Q: A methionine sits between two tyrosines along one helix of the binding site on this target, a bacterial response regulator. How does the starting minibinder meet it?

Target: MKRILVVDDESQIRTMLTQMLELEGYTVHTAEDGAEGLSLVGRYAFDLVVTDMIMPVKDGLKFIMELVRDYPDLKILAISGGGAIKAERYLTMAGYLGDIATLEKPFRRDAFLALVRKQLGIE

Starting binder: SQEERDRGMIKVFVESLLEIFEEEGIPVDKERLRNARQSKEMSAFLKDNQKEIEEFMRENPGSEATEELEILFDINDHILVLMAREAAKQQ

Backbone model:
Amino acid sequence: MKRILVVDDESQIRTMLTQMLELEGYTVHTAEDGAEGLSLVGRYAFDLVVTDMIMPVKDGLKFIMELVRDYPDLKILAISGGGAIKAERYLTMAGYLGDIATLEKPFRRDAFLALVRKQLGIE
Amino acid sequence: SQEERDRGMIKVFVESLLEIFEEEGIPVDKERLRNARQSKEMSAFLKDNQKEIEEFMRENPGSEATEELEILFDINDHILVLMAREAAKQQ
Repeated sequence: MKRILVVDDESQIRTMLTQMLELEGYTVHTAEDGAEGLSLVGRYAFDLVVTDMIMPVKDGLKFIMELVRDYPDLKILAISGGGAIKAERYLTMAGYLGDIATLEKPFRRDAFLALVRKQLGIE
Repeated sequence: SQEERDRGMIKVFVESLLEIFEEEGIPVDKERLRNARQSKEMSAFLKDNQKEIEEFMRENPGSEATEELEILFDINDHILVLMAREAAKQQ
């Protein structure tokens, strides 16, 4: 059974992503911000962290960098709002340090779920 | 290879810093930075120019450039941690 953490400060997006993932049979935990997300990662063994970069970009990147530092094998899927060229550059640098996939909004359900499976090593 | 990934990371990091320093006119030795090829050269550059960079950040709180520099310093700290772990594994 795969365990996924969803981090997003917007409750509608957290609910939508949770519903999509639970329908696929994953166990899902949620967090509203990076501090709550880090607490959960310290308590549970997650197979994937899905985090939305629309949290202030600085805070989202800080959260990702903390995950990469303390959990270097943890898989990460970063959702971006698009159009933030500098955020993409920083995600590229983070991708050299950790296992990070990116998905740009707007995205389709099937594209999101396919990328989740890819990060989890499931075909 | 790990060496190719490290060089790619350093190159992107150096280019990001150079863009900020050139755009904002920060008085640092840009040629030294442009020639950095290793994490230790990059970190030494940041340490040697820390005063100038921090002065800019203090004078421009909340600016986009200051936020970017904060992120890049955090990335540099993580690079150093990762490089130290990789060196320990090679022993």

A: All structures and outcomes here are computed predictions rather than measurements. That methionine is the target's Met93, which forms a hydrophobic patch with Leu61, Met65, Tyr90, Tyr96 and Leu97. The binder covers it with Val12 and Phe13 from helix 1 and Leu72 and Ile75 from helix 4. At the rim, binder Glu19 forms a salt bridge with target Arg89, while binder Glu64 and Glu68 pair with target Lys86.

Q: What do I71K and L82F, both in helix 4, do to this design?

A: They are expected to hurt, so the start remains the current lead. Binder Ile71 and Leu82 originally rest against target Leu61 and Leu97, respectively. A charge beside Leu61 may be costly, but the mutant cannot be placed reliably, and either mutation could be responsible.

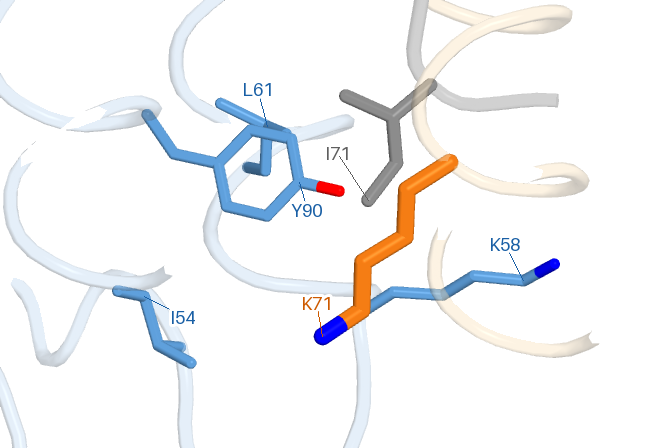
I71K is shown with target Lys58, Leu61 and Tyr90, the old side chain in gray, the new in orange and the target's residues in blue. In every panel, a dashed line is a polar contact in that particular model; only those that persist from model to model count as bonds in the text.

Q: And E19F with L82A?

A: This pair is also expected to hurt. Phenylalanine cannot keep the salt bridge to target Arg89, and alanine has less reach toward target Leu97. These are inferences, since the mutant's position is uncertain.

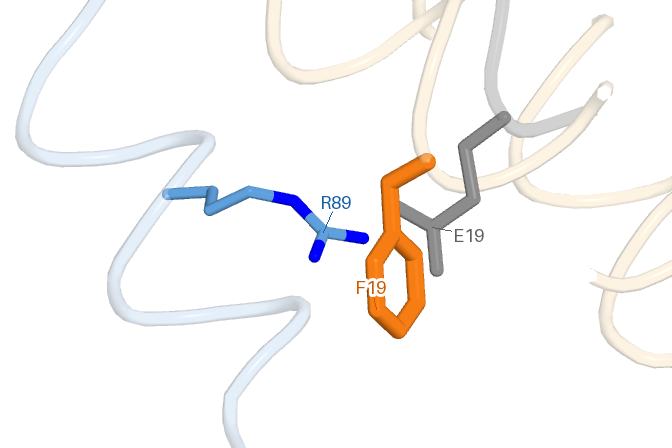
E19F is shown with target Arg89.

Q: What about R5K with E68Q?

A: Little change is expected, and the current lead stays. Lysine lies against target Tyr96 as arginine does. Glutamine still touches target Lys86, though the salt bridge and the contact with target Tyr90 disappear.

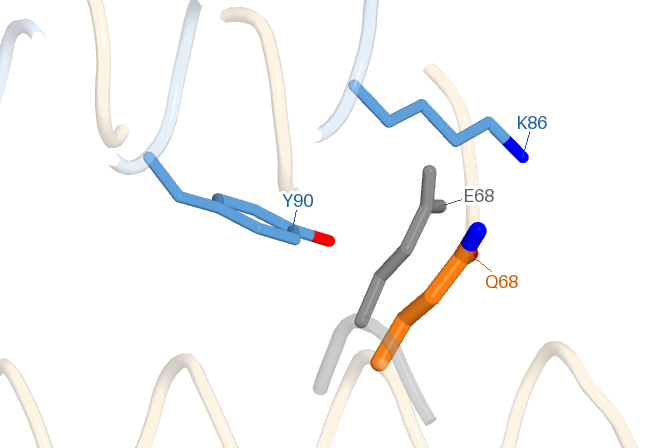
E68Q appears with target Lys86 and Tyr90.

Q: How do M9F in helix 1 and I79K in helix 4 fare?

A: They are expected to help greatly, and this mutant becomes the current lead. Binder Phe9 keeps methionine's contacts with target Tyr96 and Leu97 and adds Met93. Binder Lys79 settles against Leu97, which isoleucine only grazes. The aromatic ring and lysine's long hydrocarbon stem plausibly cover the patch better, although their contributions cannot be separated.

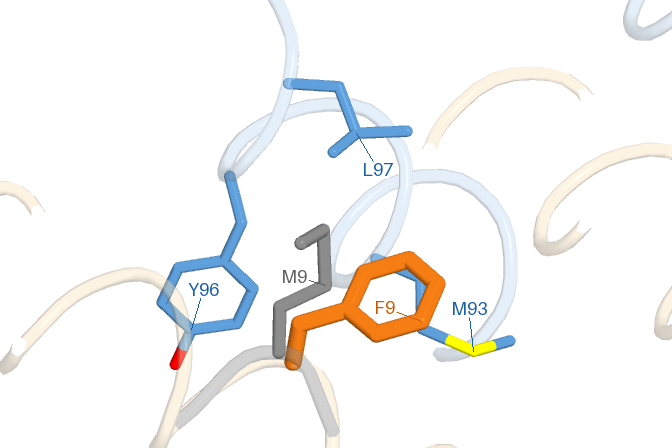
M9F is drawn with target Met93, Tyr96 and Leu97.

Q: What happens with D74A, L82E and R85M along helix 4?

A: Together they are expected to hurt badly. Binder Asp74 has only a glancing contact with target Met65 to lose, but Met85 gives up arginine's packing and backbone hydrogen bond with target Arg69. Binder Glu82 merely brushes target Leu97, where leucine packs, which suggests that a carboxylate suits this nonpolar spot poorly.

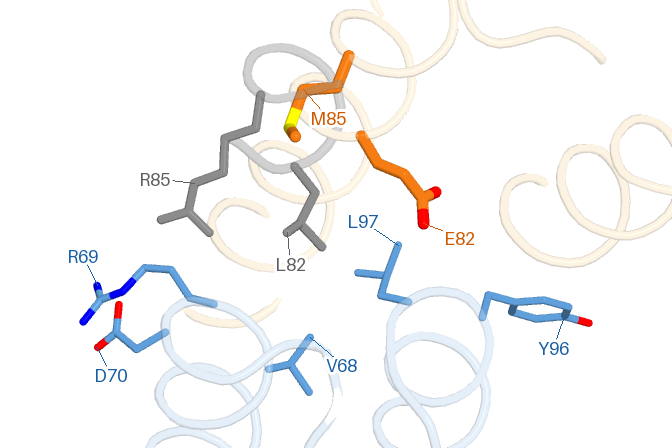
L82E and R85M appear with target Val68, Arg69, Tyr96 and Leu97.

Q: And F9E, E19A and L82E?

A: These too are expected to hurt severely. No dependable arrangement of the complex emerges. Likely causes are the charges replacing hydrophobic side chains beside target Met93, Tyr96 and Leu97, and the loss of target Arg89's acidic partner.

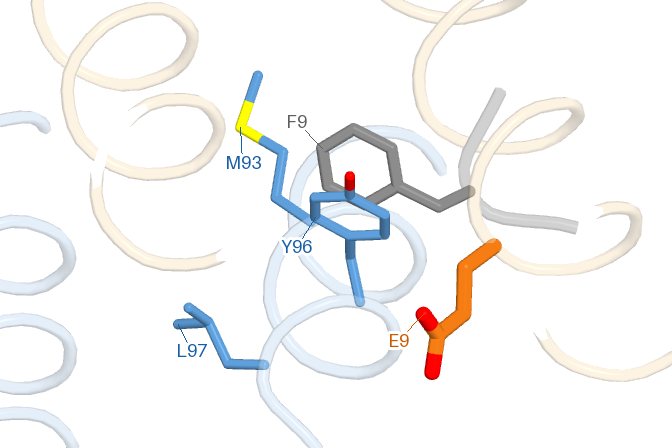
F9E is shown with target Met93, Tyr96 and Leu97.

Q: What does E68Q do alone?

A: It is expected to make little difference and is not kept. Glutamine lies against target Lys86 without glutamate's salt bridge, so this charge seems dispensable, perhaps because binder Glu64 can pair with the same lysine.

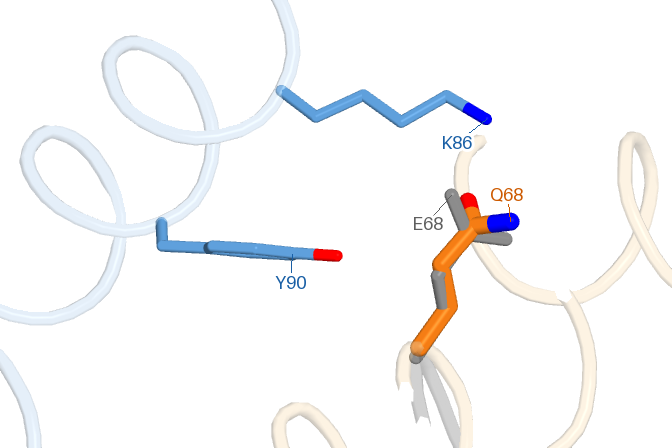
E68Q is drawn with target Lys86 and Tyr90.

Q: How about I71W?

A: Tryptophan is expected to hurt. In the current lead, binder Ile71 touches target Lys58 and Tyr90. The indole meets target Leu61 and Tyr90 and hydrogen-bonds to Leu61's backbone, but binder Ile75 loses contact with both, and binder Glu70 loses its salt bridge to Lys58. The bulky ring may gain contacts at its neighbors' expense.

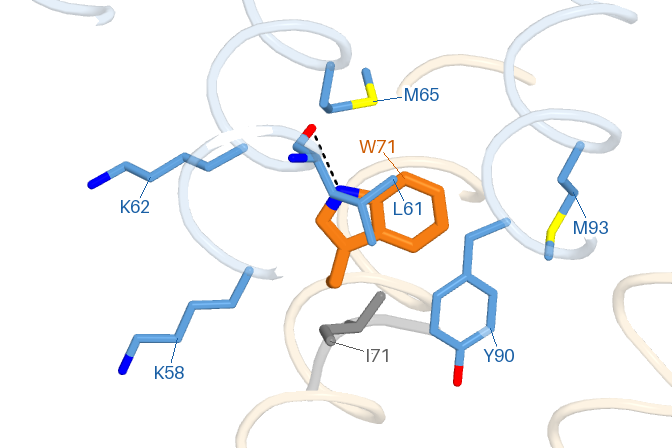
I71W appears with target Lys58, Leu61, Met65 and Tyr90.

Q: And H78L, farther along helix 4?

A: That mutation is expected to help, and it joins the current lead. Histidine contacts target Met65 and Arg69; leucine retains both and also reaches target Val68 and Leu97. A nonpolar side chain probably matches this largely hydrophobic corner better than a polar ring.

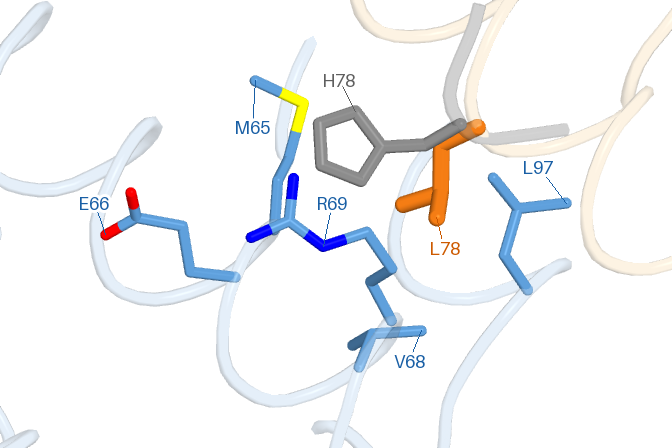
H78L is shown with target Met65, Val68, Arg69 and Leu97.

Q: What comes of V12A with I71L?

A: The combination is expected to hurt. Binder Ala12 keeps valine's contact with target Met93 but loses Arg89. Binder Leu71 adds target Lys58 and Leu61 to the existing Tyr90 contact. Thinner packing from helix 1 might outweigh that gain, though neither mutation is isolated.

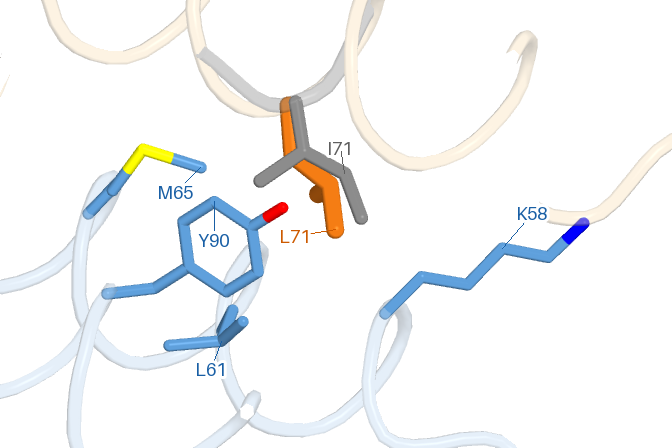
I71L is drawn with target Lys58, Leu61, Met65 and Tyr90.

Q: What about S16L with E68W?

A: They are expected to hurt. Leucine leans on target Arg89 and Tyr90, where serine makes little contact, and tryptophan spreads across target Lys58, Leu61, Lys86 and Tyr90. However, Lys86 loses its salt bridges to binder Glu68 and Glu64, the latter turning to Lys58. That may cost more than the added packing returns.

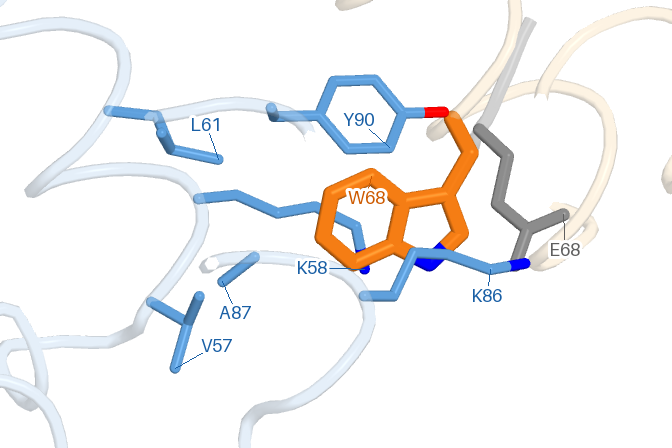
E68W appears with target Lys58, Leu61, Lys86 and Tyr90.

Q: And E68W paired with F9Y?

A: This pairing is likewise expected to hurt. Binder Tyr9 touches the same target residues as phenylalanine, so the contacts reveal no effect of its hydroxyl. Binder Trp68 gains packing and a backbone hydrogen bond with target Tyr90, but target Lys86 again loses those salt bridges, despite a new one from binder Glu23. The shared tryptophan is the suspect, without proof.

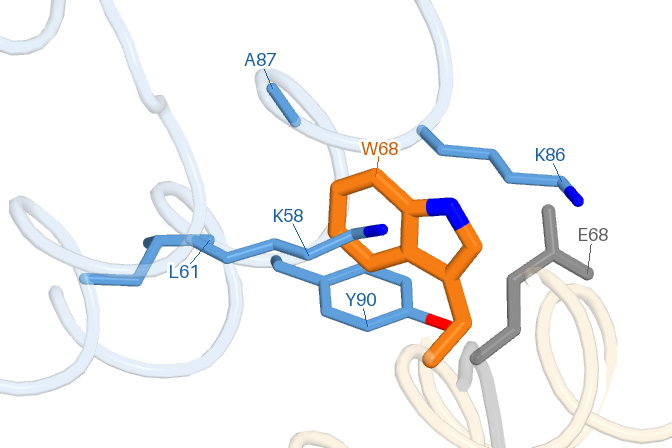
E68W is shown with target Lys58, Lys86, Ala87 and Tyr90.

Q: How do Q2W, S16Y and I75L fare?

A: As a group they are expected to help, and all enter the current lead. Binder Trp2 reaches target Leu97, whereas glutamine has no lasting contact. Binder Tyr16 covers target Arg89 and Tyr90, beyond serine's light touch. Binder Leu75 keeps isoleucine's contacts with target Met65, Tyr90 and Met93 and adds Ala94. Broader coverage of the patch is a reasonable explanation, with no single mutation earning the credit.

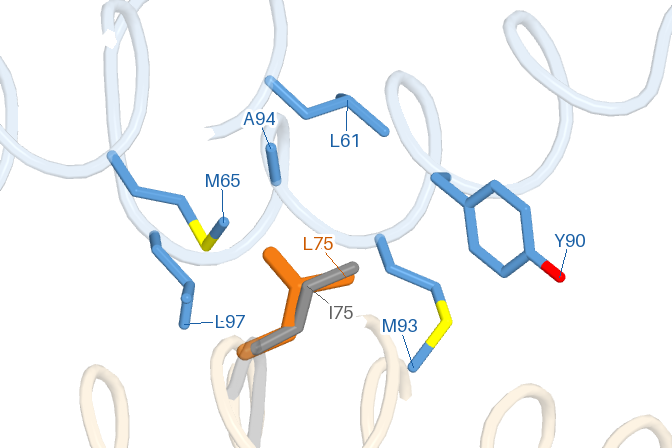
I75L is drawn with target Met65, Tyr90, Met93 and Ala94.

Q: What do V12A and I71A do together?

A: They are expected to hurt a great deal. Binder Ala12 still meets target Met93, but Ala71 loses isoleucine's hold on target Tyr90, and the binder shifts. The larger, branched side chains may help seat the helices.

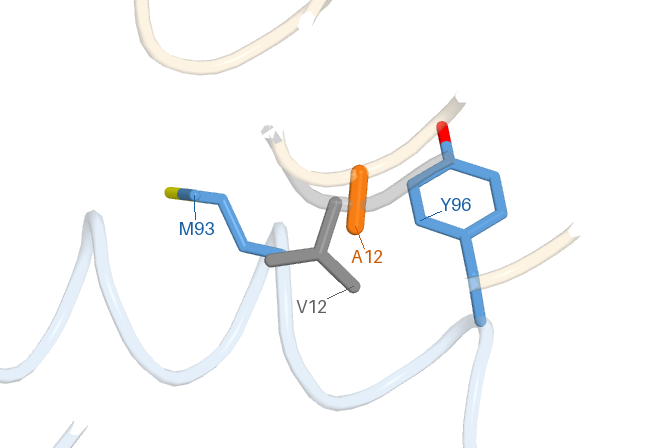
V12A appears with target Met93 and Tyr96, with the old binder laid onto the new pose.

Q: And R5L, near the start of helix 1?

A: Leucine there is expected to hurt. It still rests on target Tyr96, but its side chain cannot reproduce arginine's hydrogen bonds to the backbone of Tyr96 and Leu97. Binder Trp2 also loses Leu97, suggesting that those bonds steady this end of the helix.

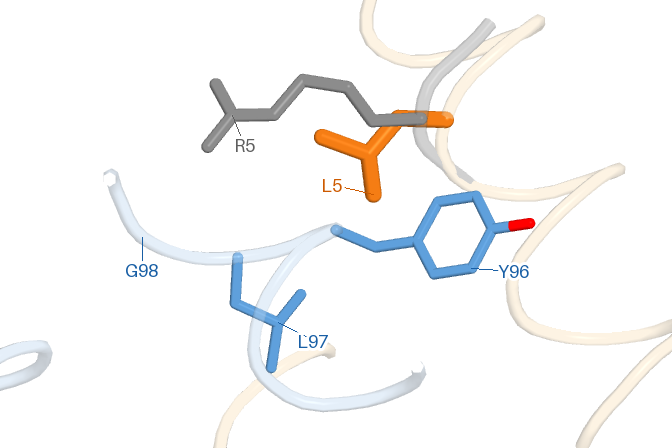
R5L is shown with target Tyr96, Leu97 and Gly98.

Q: What about E68Q, L75I and L82H?

A: This set is expected to hurt. Binder Gln68 loses the salt bridge and scarcely reaches target Lys86, while binder Ile75 gives up target Ala94. Binder His82 engages target Leu97 more than leucine now does, but binder Arg5 loses its hydrogen bond there. Since E68Q alone looks neutral earlier, the other mutations are likelier causes.

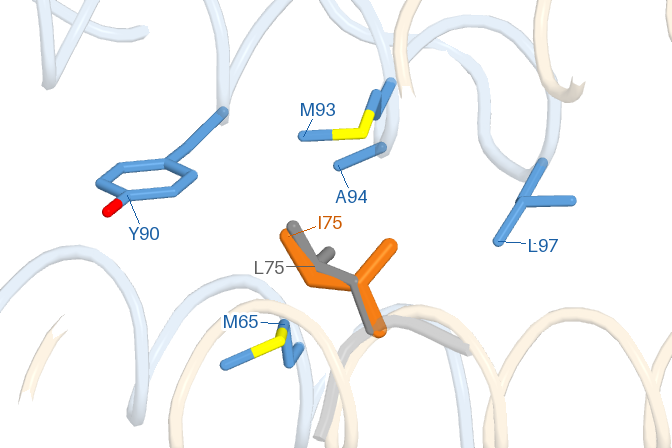
L75I is drawn with target Met65, Tyr90, Met93 and Ala94.

Q: Which design comes out best overall?

A: The one carrying Q2W, M9F, S16Y, I75L, H78L and I79K. It is predicted to be far better than the start, with a confidently modelled interface.

Its sequence: SWEERDRGFIKVFVEYLLEIFEEEGIPVDKERLRNARQSKEMSAFLKDNQKEIEEFMRENPGSEATEELEILFDLNDLKLVLMAREAAKQQ

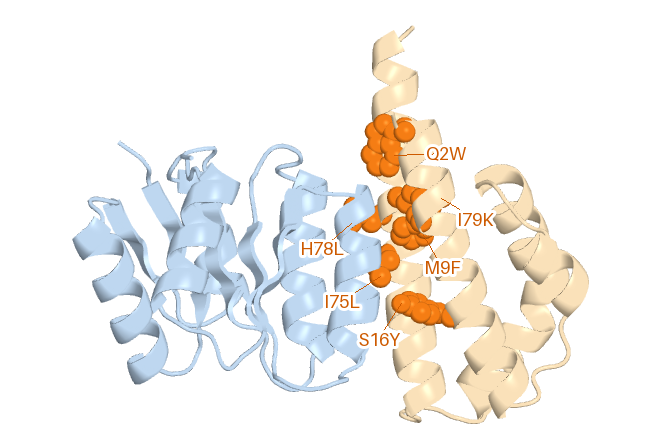
The final complex shows the target in pale blue and the binder in pale orange, with side chains that differ from the start as orange spheres.

Q: What does this target want from a binder?

A: The predictions favor hydrophobic cover around target Met93, from Met65 to Leu97. On the binder, that means aromatic Phe9 and Phe13 with aliphatic Val12, Ile71, Leu72, Leu75 and Leu78, extended by Trp2, Tyr16 and the stem of Lys79. Of the gains, only Leu78's is established on its own.

At the edges, they favor binder Arg5 and Arg85 hydrogen-bonding to the target's backbone, and acidic Glu19 and Glu64 facing target Arg89 and Lys86. Binder position 68 tolerates glutamate or glutamine.

They disfavor leucine at binder position 5 and tryptophan at 71. Combined mutations also argue against glutamate at 9 or 82, tryptophan at 68, alanine at 12, and lysine, leucine or alanine at 71. Extra bulk appears worthwhile only where it leaves neighboring packing and polar contacts largely intact.